# Refining a helical minibinder against AWM75_06110

The target was the UPF0342 protein AWM75_06110 from Aerococcus urinaehominis, and the starting design was a 92-residue minibinder.

Target sequence: MANIYDTVNKLELELREHEDFKALQVAMAAVLADQDAAALYEEFRSFQLDLQMKSQLGQDMSEDDVEAAKKLQDKMTANETIQTLLESEQKVSQLLDDINRIVTRPIQEVYQAGQTN

Starting design: RRELIRRLRRMAEGSSSLVEPSLDRFEAIADKPPDEIDEGELIFAALRLGFDFVQALLEGEASDADDPEERDAERDDFLREVFELINRARRQ

Predicted complex (target, then binder):
């Protein structure tokens, strides 16, 4: 009988072989190999960091920030390599949410044991 | 704040199931006490949510779009509400 850590290690190995994870790896490699996609991805990361710094300094998001986000979204939507990366990230995120929901179900049941509804 | 989240969820319900996971993540972060909110995590989740919504609008546009100006106004409204939630979450 495997202990819980053996099971978690097996889950990692299965994740590495999962089609959604492999699609993410391929999509990221495609972004890094395409100079236009890589530059756009860096622009997205830079924008995110700029907003984070603005927020940490106590400044509100403004209409200028909305307009900047809108322009960046237009560029990202027009780039199929970036779109593929974002879609693959979403699928992996959904998979991880599903795994977390399943793994935490026994915990939820403990707190519901005192309730009948 | 809760009214804004309900409006966002209603908009997402009519668009794509892909938007709901992004909205769930954003809401979970935004519902934390202000001193527990990771600013970077909140902003990244907001930008991802906005992108997923635009993507869902474009996919729905191929099947049931009536007016390009109305679609653009929906994007503007969605982004404005997401950014307003960031401002309110930080101010608490």
């Amino acid at each position: 009988m495997a202990n819980i850590y053996d099971t978690v290690n097996k889950l990692e190995l299965e994740l590495r072989e999962h089609e959604d994870f492999k699609a993410l790896q391929v999509a990221m490699a495609a972004v890094l190999a395409d100079q236009d996609a890589a530059a756009l991805y860096e622009e997205f990361r830079s924008f995110q960091l700029d907003l984070q710094m603005k927020s940490q300094l106590g400044q509100d998001m403004s209409e200028d920030d909305v307009e900047a986000a809108k322009k960046l979204q237009d560029k990202m939507t027009a780039n199929e390599t970036i779109q593929t990366l974002l879609e693959s990230e979403q699928k992996v995120s959904q998979l991880l949410d599903d795994i977390n929901r399943i793994v935490t179900r026994p915990i939820q049941e403990v707190y519901q044991a005192g309730q009948t509804n | 704040r809760r009214e804004l989240i309900r409006r966002l969820r209603r908009m997402a319900e009519g668009s794509s199931s892909l938007v709901e996971p992004s909205l769930d993540r954003f809401e979970a972060i935004a519902d934390k006490p202000p001193d527990e909110i990771d600013e970077g995590e909140l902003i990244f989740a907001a930008l991802r949510l906005g992108f997923d919504f635009v993507q869902a609008l474009l996919e729905g546009e191929a099947s049931d779009a009536d007016d390009p100006e109305e679609r653009d106004a929906e994007r503007d409204d969605f982004l404005r509400e997401v950014f307003e939630l960031i401002n309110r979450a930080r101010r608490q």

The binder lay against a largely helical surface, mainly through its third and fourth helices. On helix 3, Ile43, Leu47 and Phe51 rested against target side chains that included Phe47, Leu51, Met76 and Leu86. Helix 4 ran from the target's Lys70 and Asp74 to a loop carrying Asp60 and Met61.

Every structure and binding outcome described here was computed, not measured. Each variant was built from, and compared with, the best design up to that point, called the reference.

## 1. Position 72

With p.Asp72Arg, predicted binding was weaker. The binder's Asp72, on helix 4, had formed a salt bridge with target Lys70. Arginine put a positive charge in its place, probably turning attraction into repulsion, and the variant could not be placed reliably on the target.

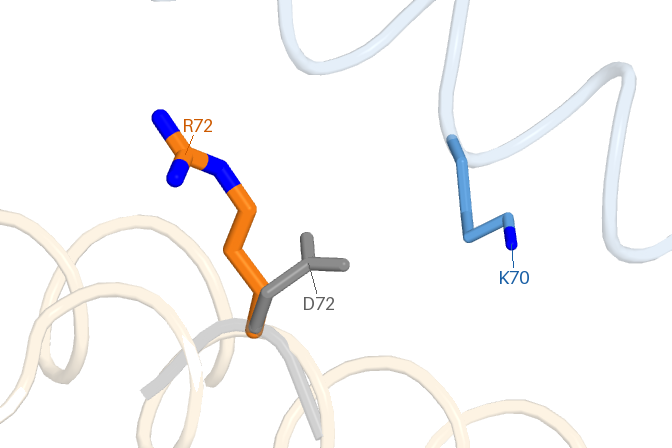
The p.Asp72Arg swap beside target Lys70, with the old side chain in gray, the new one in orange and target residues in blue. Each close-up shows one of several predicted models, with close polar atoms joined by dashes; the discussion ignores those that don't recur across predictions.

## 2. Position 87

The swap p.Asn87Leu was predicted to be severely damaging. Late in helix 4, Asn87 had nestled against target Asp60 and Met61 and hydrogen-bonded to the Met61 backbone. Leucine is similar in size, but its side chain cannot form that bond, which may be why no dependable binding mode emerged.

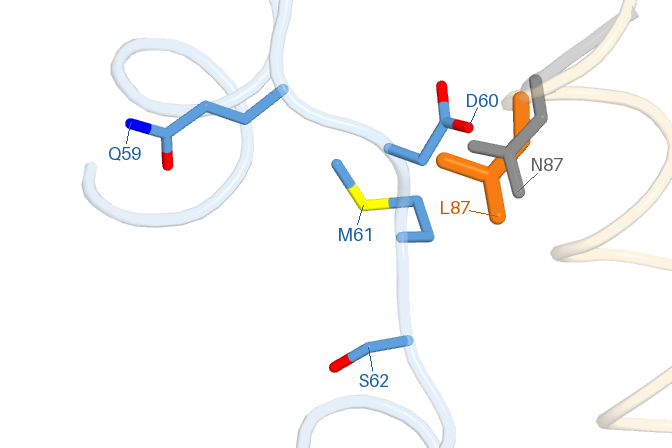
The p.Asn87Leu swap, laid onto the reference pose, with target Gln59, Asp60, Met61 and Ser62.

## 3. Positions 50 and 83

Predicted binding was much weaker for p.Gly50Asn + p.Phe83Lys, and the modelled complex was uncertain. On helix 3, the backbone of Gly50 had hydrogen-bonded to target Gln73. On helix 4, Phe83 had sat against target Met61, Asp65, Val66 and Ala69. A charged lysine seems ill suited to that mostly nonpolar patch, but asparagine also added bulk, so either swap could have been responsible.

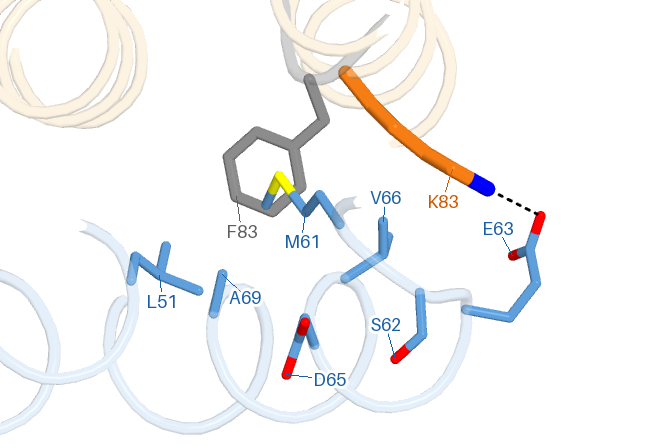
The p.Phe83Lys swap among target residues including Met61, Asp65, Val66 and Ala69.

## 4. Positions 21, 59 and 76

Together, p.Pro21Thr + p.Glu59Leu + p.Asp76Tyr were predicted to be highly damaging. Pro21 on helix 2 had only grazed target Gln94, and Glu59 on helix 3 had lain near the similarly charged target Glu87. Asp76 on helix 4 had formed a salt bridge with target Lys70, which neutral tyrosine cannot do. With no trustworthy placement to inspect, the cause remained open.

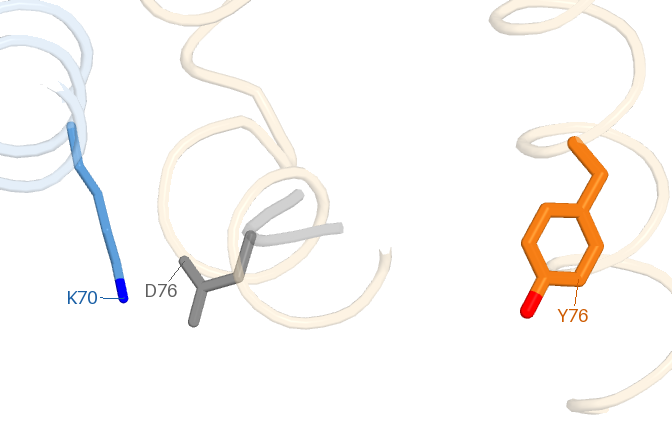
The p.Asp76Tyr swap, superimposed on the reference pose, next to target Lys70.

## 5. Position 87

For p.Asn87Tyr, predicted binding was far weaker, and the binder's position became uncertain. Tyrosine can form hydrogen bonds, but its hydroxyl lies at the far end of a large ring. Taken with the leucine result, this suggested that the backbone of target Met61 called for a short, polar partner.

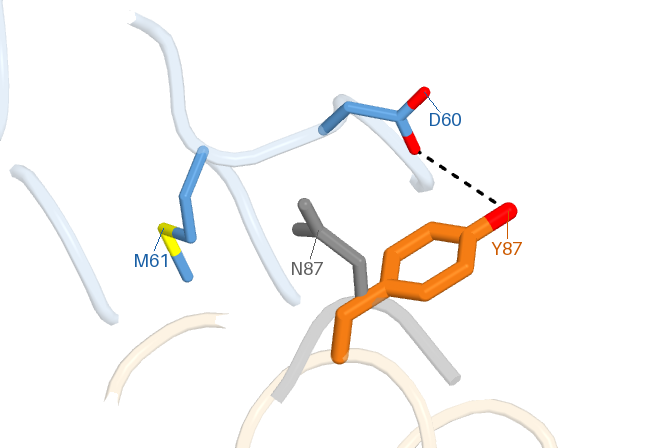
The p.Asn87Tyr swap alongside target Asp60 and Met61.

## 6. Positions 59, 75 and 79

The combination p.Glu59Lys + p.Arg75Asp + p.Leu79Val was predicted to be very damaging. Lysine at 59 might have complemented target Glu87. On helix 4, however, aspartate replaced an arginine that had paired with target Asp74 and leaned on Lys70, while valine shortened a leucine that had brushed target Val66, Lys70 and Gln73. Repulsion from Asp74 was one possible cause, but the model was too uncertain to tell.

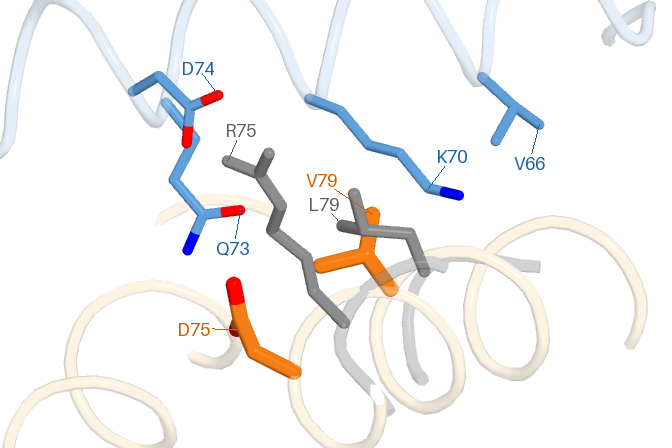
The p.Arg75Asp + p.Leu79Val swaps with target Val66, Lys70, Gln73 and Asp74.

## 7. Position 80

Predicted binding became much weaker with p.Arg80Glu. Arg80, on helix 4, had made a salt bridge with target Glu63. The swap replaced that pairing with like charges, a likely reason why no convincing complex was obtained.

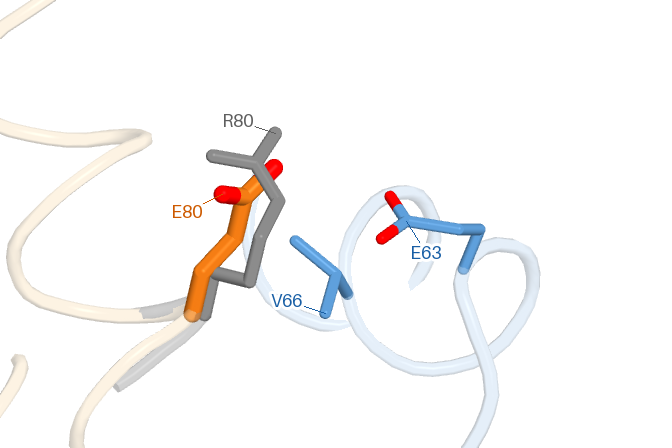
The p.Arg80Glu swap, overlaid on the reference pose, near target Glu63 and Val66.

## 8. Position 72

The variant p.Asp72Trp had weaker predicted binding and no well-defined placement. Tryptophan offered a broad surface but no charge to pair with target Lys70. Both replacements of Asp72 had removed that salt bridge, so its loss was the simplest shared explanation.

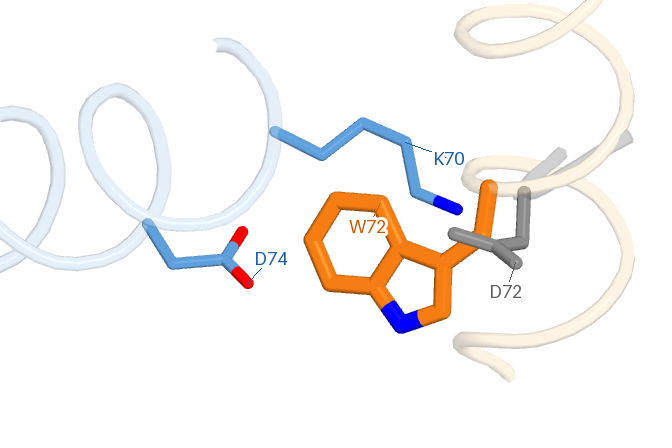
The p.Asp72Trp swap with target Lys70 and Asp74.

## 9. Positions 51 and 52

On helix 3, p.Phe51Arg + p.Asp52Ser were predicted to be strongly damaging. Phe51 had lain against target Met76, Gln83 and Leu86, whereas Asp52 had hardly reached target Gln90. Burying a charge beside methionine and leucine would probably be costly, but the swaps were not separated and the resulting model was unreliable.

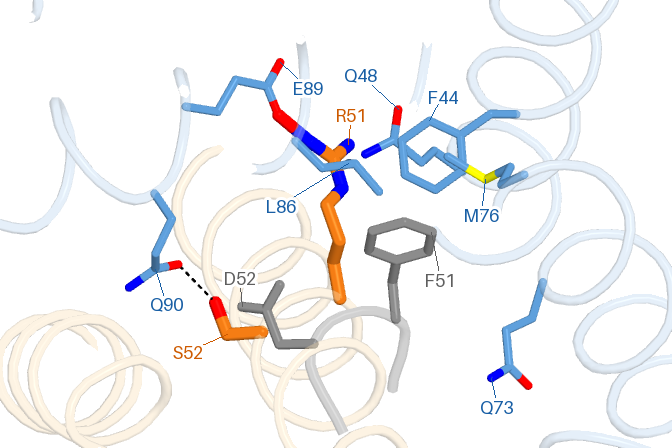
The p.Phe51Arg + p.Asp52Ser swaps amid target residues including Met76, Leu86, Glu89 and Gln90.

## 10. Position 51

With p.Phe51Tyr, predicted binding was far stronger. Tyrosine kept the aromatic ring and added a hydroxyl. It remained against target Leu86 but no longer packed on Met76 or Gln83, while the binder's Gln55 gained a hydrogen bond to target Thr77. Helix 3 may have settled differently, although these contacts did not fully explain so large a gain. This variant became the reference.

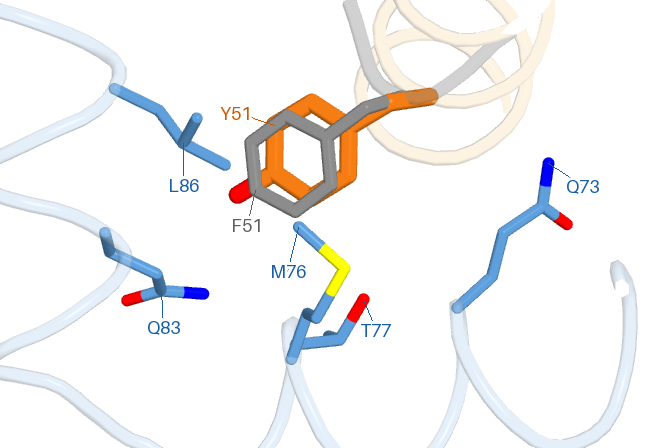
The p.Phe51Tyr swap with target Gln73, Met76, Thr77, Gln83 and Leu86.

## 11. Position 83

The single swap p.Phe83Leu was predicted to be severely damaging, and the complex could no longer be modelled with confidence. Leucine is hydrophobic too, but it is smaller and lacks a flat ring. It probably could not cover target Met61, Asp65, Val66 and Ala69 as phenylalanine had.

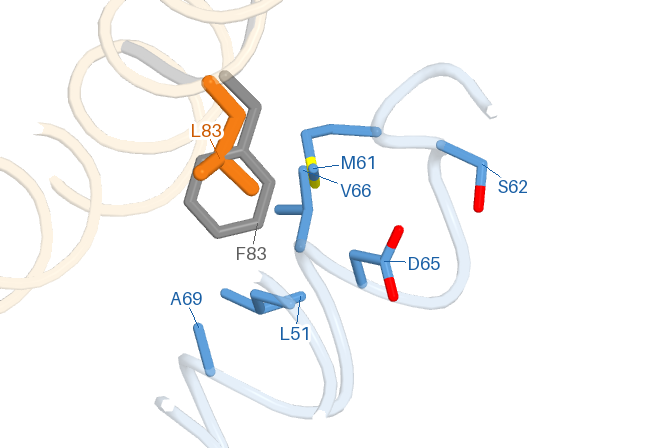
The p.Phe83Leu swap facing target residues including Met61, Asp65, Val66 and Ala69.

## 12. Positions 79, 80 and 87

Predicted binding was far weaker for p.Leu79Asp + p.Arg80Asn + p.Asn87Tyr, whose placement was unresolved. In the reference, Leu79 packed against target Val66, Lys70 and Gln73, Arg80 paired with target Glu63, and Asn87 bonded to the target's Met61 backbone. All of these helix 4 contacts were put at risk. Tyr87 had already been damaging alone in the starting design, so little could be learned about the other swaps.

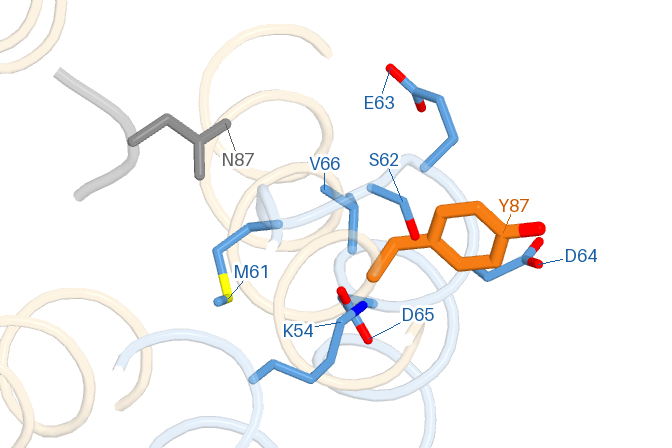
The p.Asn87Tyr swap, laid onto the reference pose, with target residues including Met61, Ser62, Glu63 and Asp65.

## 13. Positions 44, 50 and 75

The set p.Phe44His + p.Gly50Ser + p.Arg75Gln was predicted to be advantageous. On helix 3, His44 kept contact with target Gln48 but lost target Phe44. Ser50 only skimmed target Gln73, to which glycine had hydrogen-bonded. Gln75 still leaned on target Lys70 and bonded to Gln73, but gave up a bond to the Lys70 backbone and traded the Asp74 salt bridge for a hydrogen bond. A neutral amide may suit this mixture of charges.

Elsewhere, Tyr51 reached target Thr77 and Leu79 reached target Ala69, although Gln55 lost its bond to Thr77 and Asp72 came near the negative target Asp74. No single swap could be credited, and all three entered the reference.

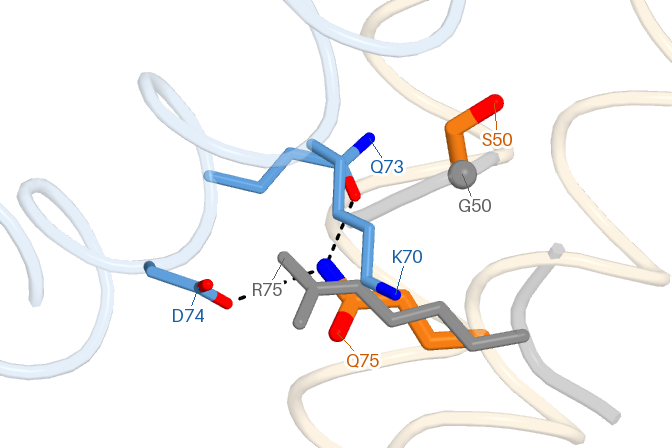
The p.Arg75Gln + p.Gly50Ser swaps with target Lys70, Gln73 and Asp74.

## 14. Positions 25 and 54

The pair p.Arg25Asn + p.Val54Phe was predicted to be tolerated, with binding about unchanged. On helix 2, Arg25 had hydrogen-bonded to target Ser93 and paired with Asp97, whereas asparagine made no lasting contact. On helix 3, Phe54 extended valine's contact with target Thr77 to Gln73 and Asp74. A loss and a gain may have cancelled, or neither may have mattered much. The reference was kept.

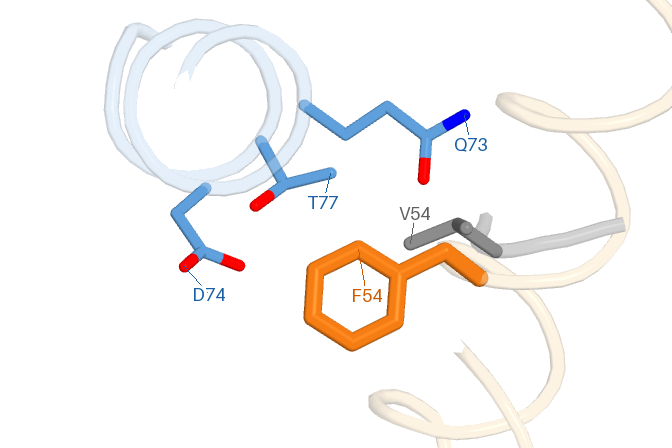
The p.Val54Phe swap beside target Gln73, Asp74 and Thr77.

## 15. Positions 50, 80 and 83

With p.Ser50His + p.Arg80His + p.Phe83Tyr, predicted binding was much weaker. The larger His50 pressed against target Ala69 and Gln73. His80 retained contact with target Val66 but lost the salt bridge to Glu63, and Tyr83 kept only target Met61 from phenylalanine's patch. The binder's Leu47 also parted from target Leu51. New helix 3 contacts with target Gln73 and Thr77 apparently did not compensate. The losses at 80 and 83 echoed earlier variants, though blame could not be apportioned.

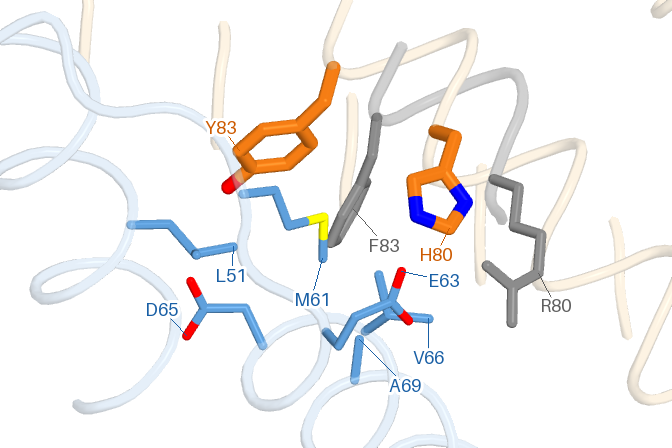
The p.Phe83Tyr + p.Arg80His swaps with target Leu51, Met61, Glu63, Asp65, Val66 and Ala69.

## 16. Positions 55 and 76

Predicted binding was stronger for p.Gln55Met + p.Asp76Arg. Gln55 had made only glancing contact with target Thr77 and Gln83, whereas the flexible, nonpolar methionine rested against both. Asp76 by now merely packed on target Lys70. Arginine preserved that contact and reached target Glu67 to form a salt bridge, despite the like charge of Lys70 nearby.

In addition, Ser50 hydrogen-bonded to target Gln73, Asp72 packed on target Lys70, and Leu79 on target Val66. Either swap could have driven the gain, and both were carried forward.

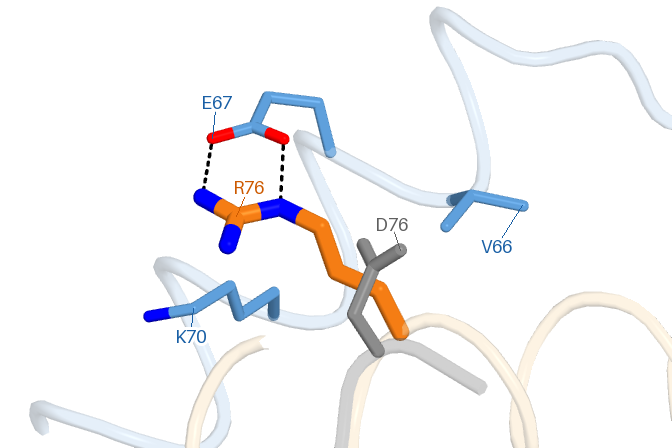
The p.Asp76Arg swap with target Val66, Glu67 and Lys70.

## The resulting design and what the target favors

The best design was variant 16, carrying p.Phe44His + p.Gly50Ser + p.Phe51Tyr + p.Gln55Met + p.Arg75Gln + p.Asp76Arg. Its predicted binding was far stronger than that of the starting design, and its interface was modelled with confidence.

Final design: RRELIRRLRRMAEGSSSLVEPSLDRFEAIADKPPDEIDEGELIHAALRLSYDFVMALLEGEASDADDPEERDAEQRDFLREVFELINRARRQ

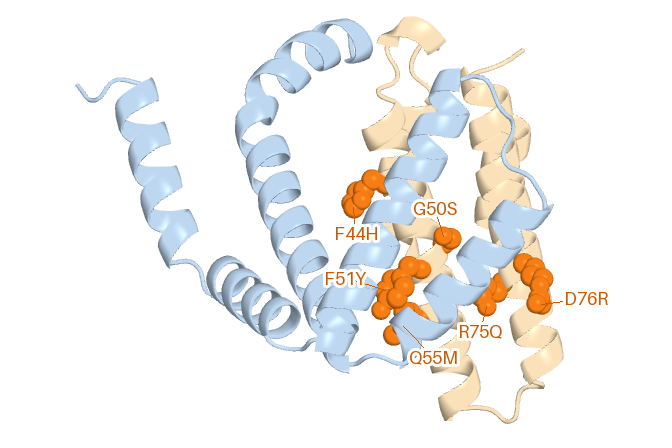
The whole final complex, with the target in pale blue, the binder in pale orange and the side chains that differ from the start as orange spheres.

On binder helix 3, the predictions favored tyrosine at 51, beside target Met76, Thr77 and Leu86, the only gain traced to a single swap. Ile43 and Leu47 supplied nonpolar packing around target Leu51 but were never varied. His44, a small serine at 50 and Met55 were favored only in combinations.

On helix 4, the predictions favored phenylalanine at 83 for the patch around target Met61 and Val66, and asparagine at 87 for the Met61 backbone. They also favored matched charges, with Asp72 facing target Lys70 and Arg80 facing target Glu63. Neutral Gln75 near target Asp74, and Arg76 near target Glu67, had support only alongside other swaps.

The changes to avoid, according to these predictions, were removing the negative charge at 72, reversing the charge at 80, shrinking Phe83 to leucine, and replacing Asn87 with a nonpolar or bulky side chain. Combinations that put a charge at the packing positions 51, 79 or 83 also fared poorly.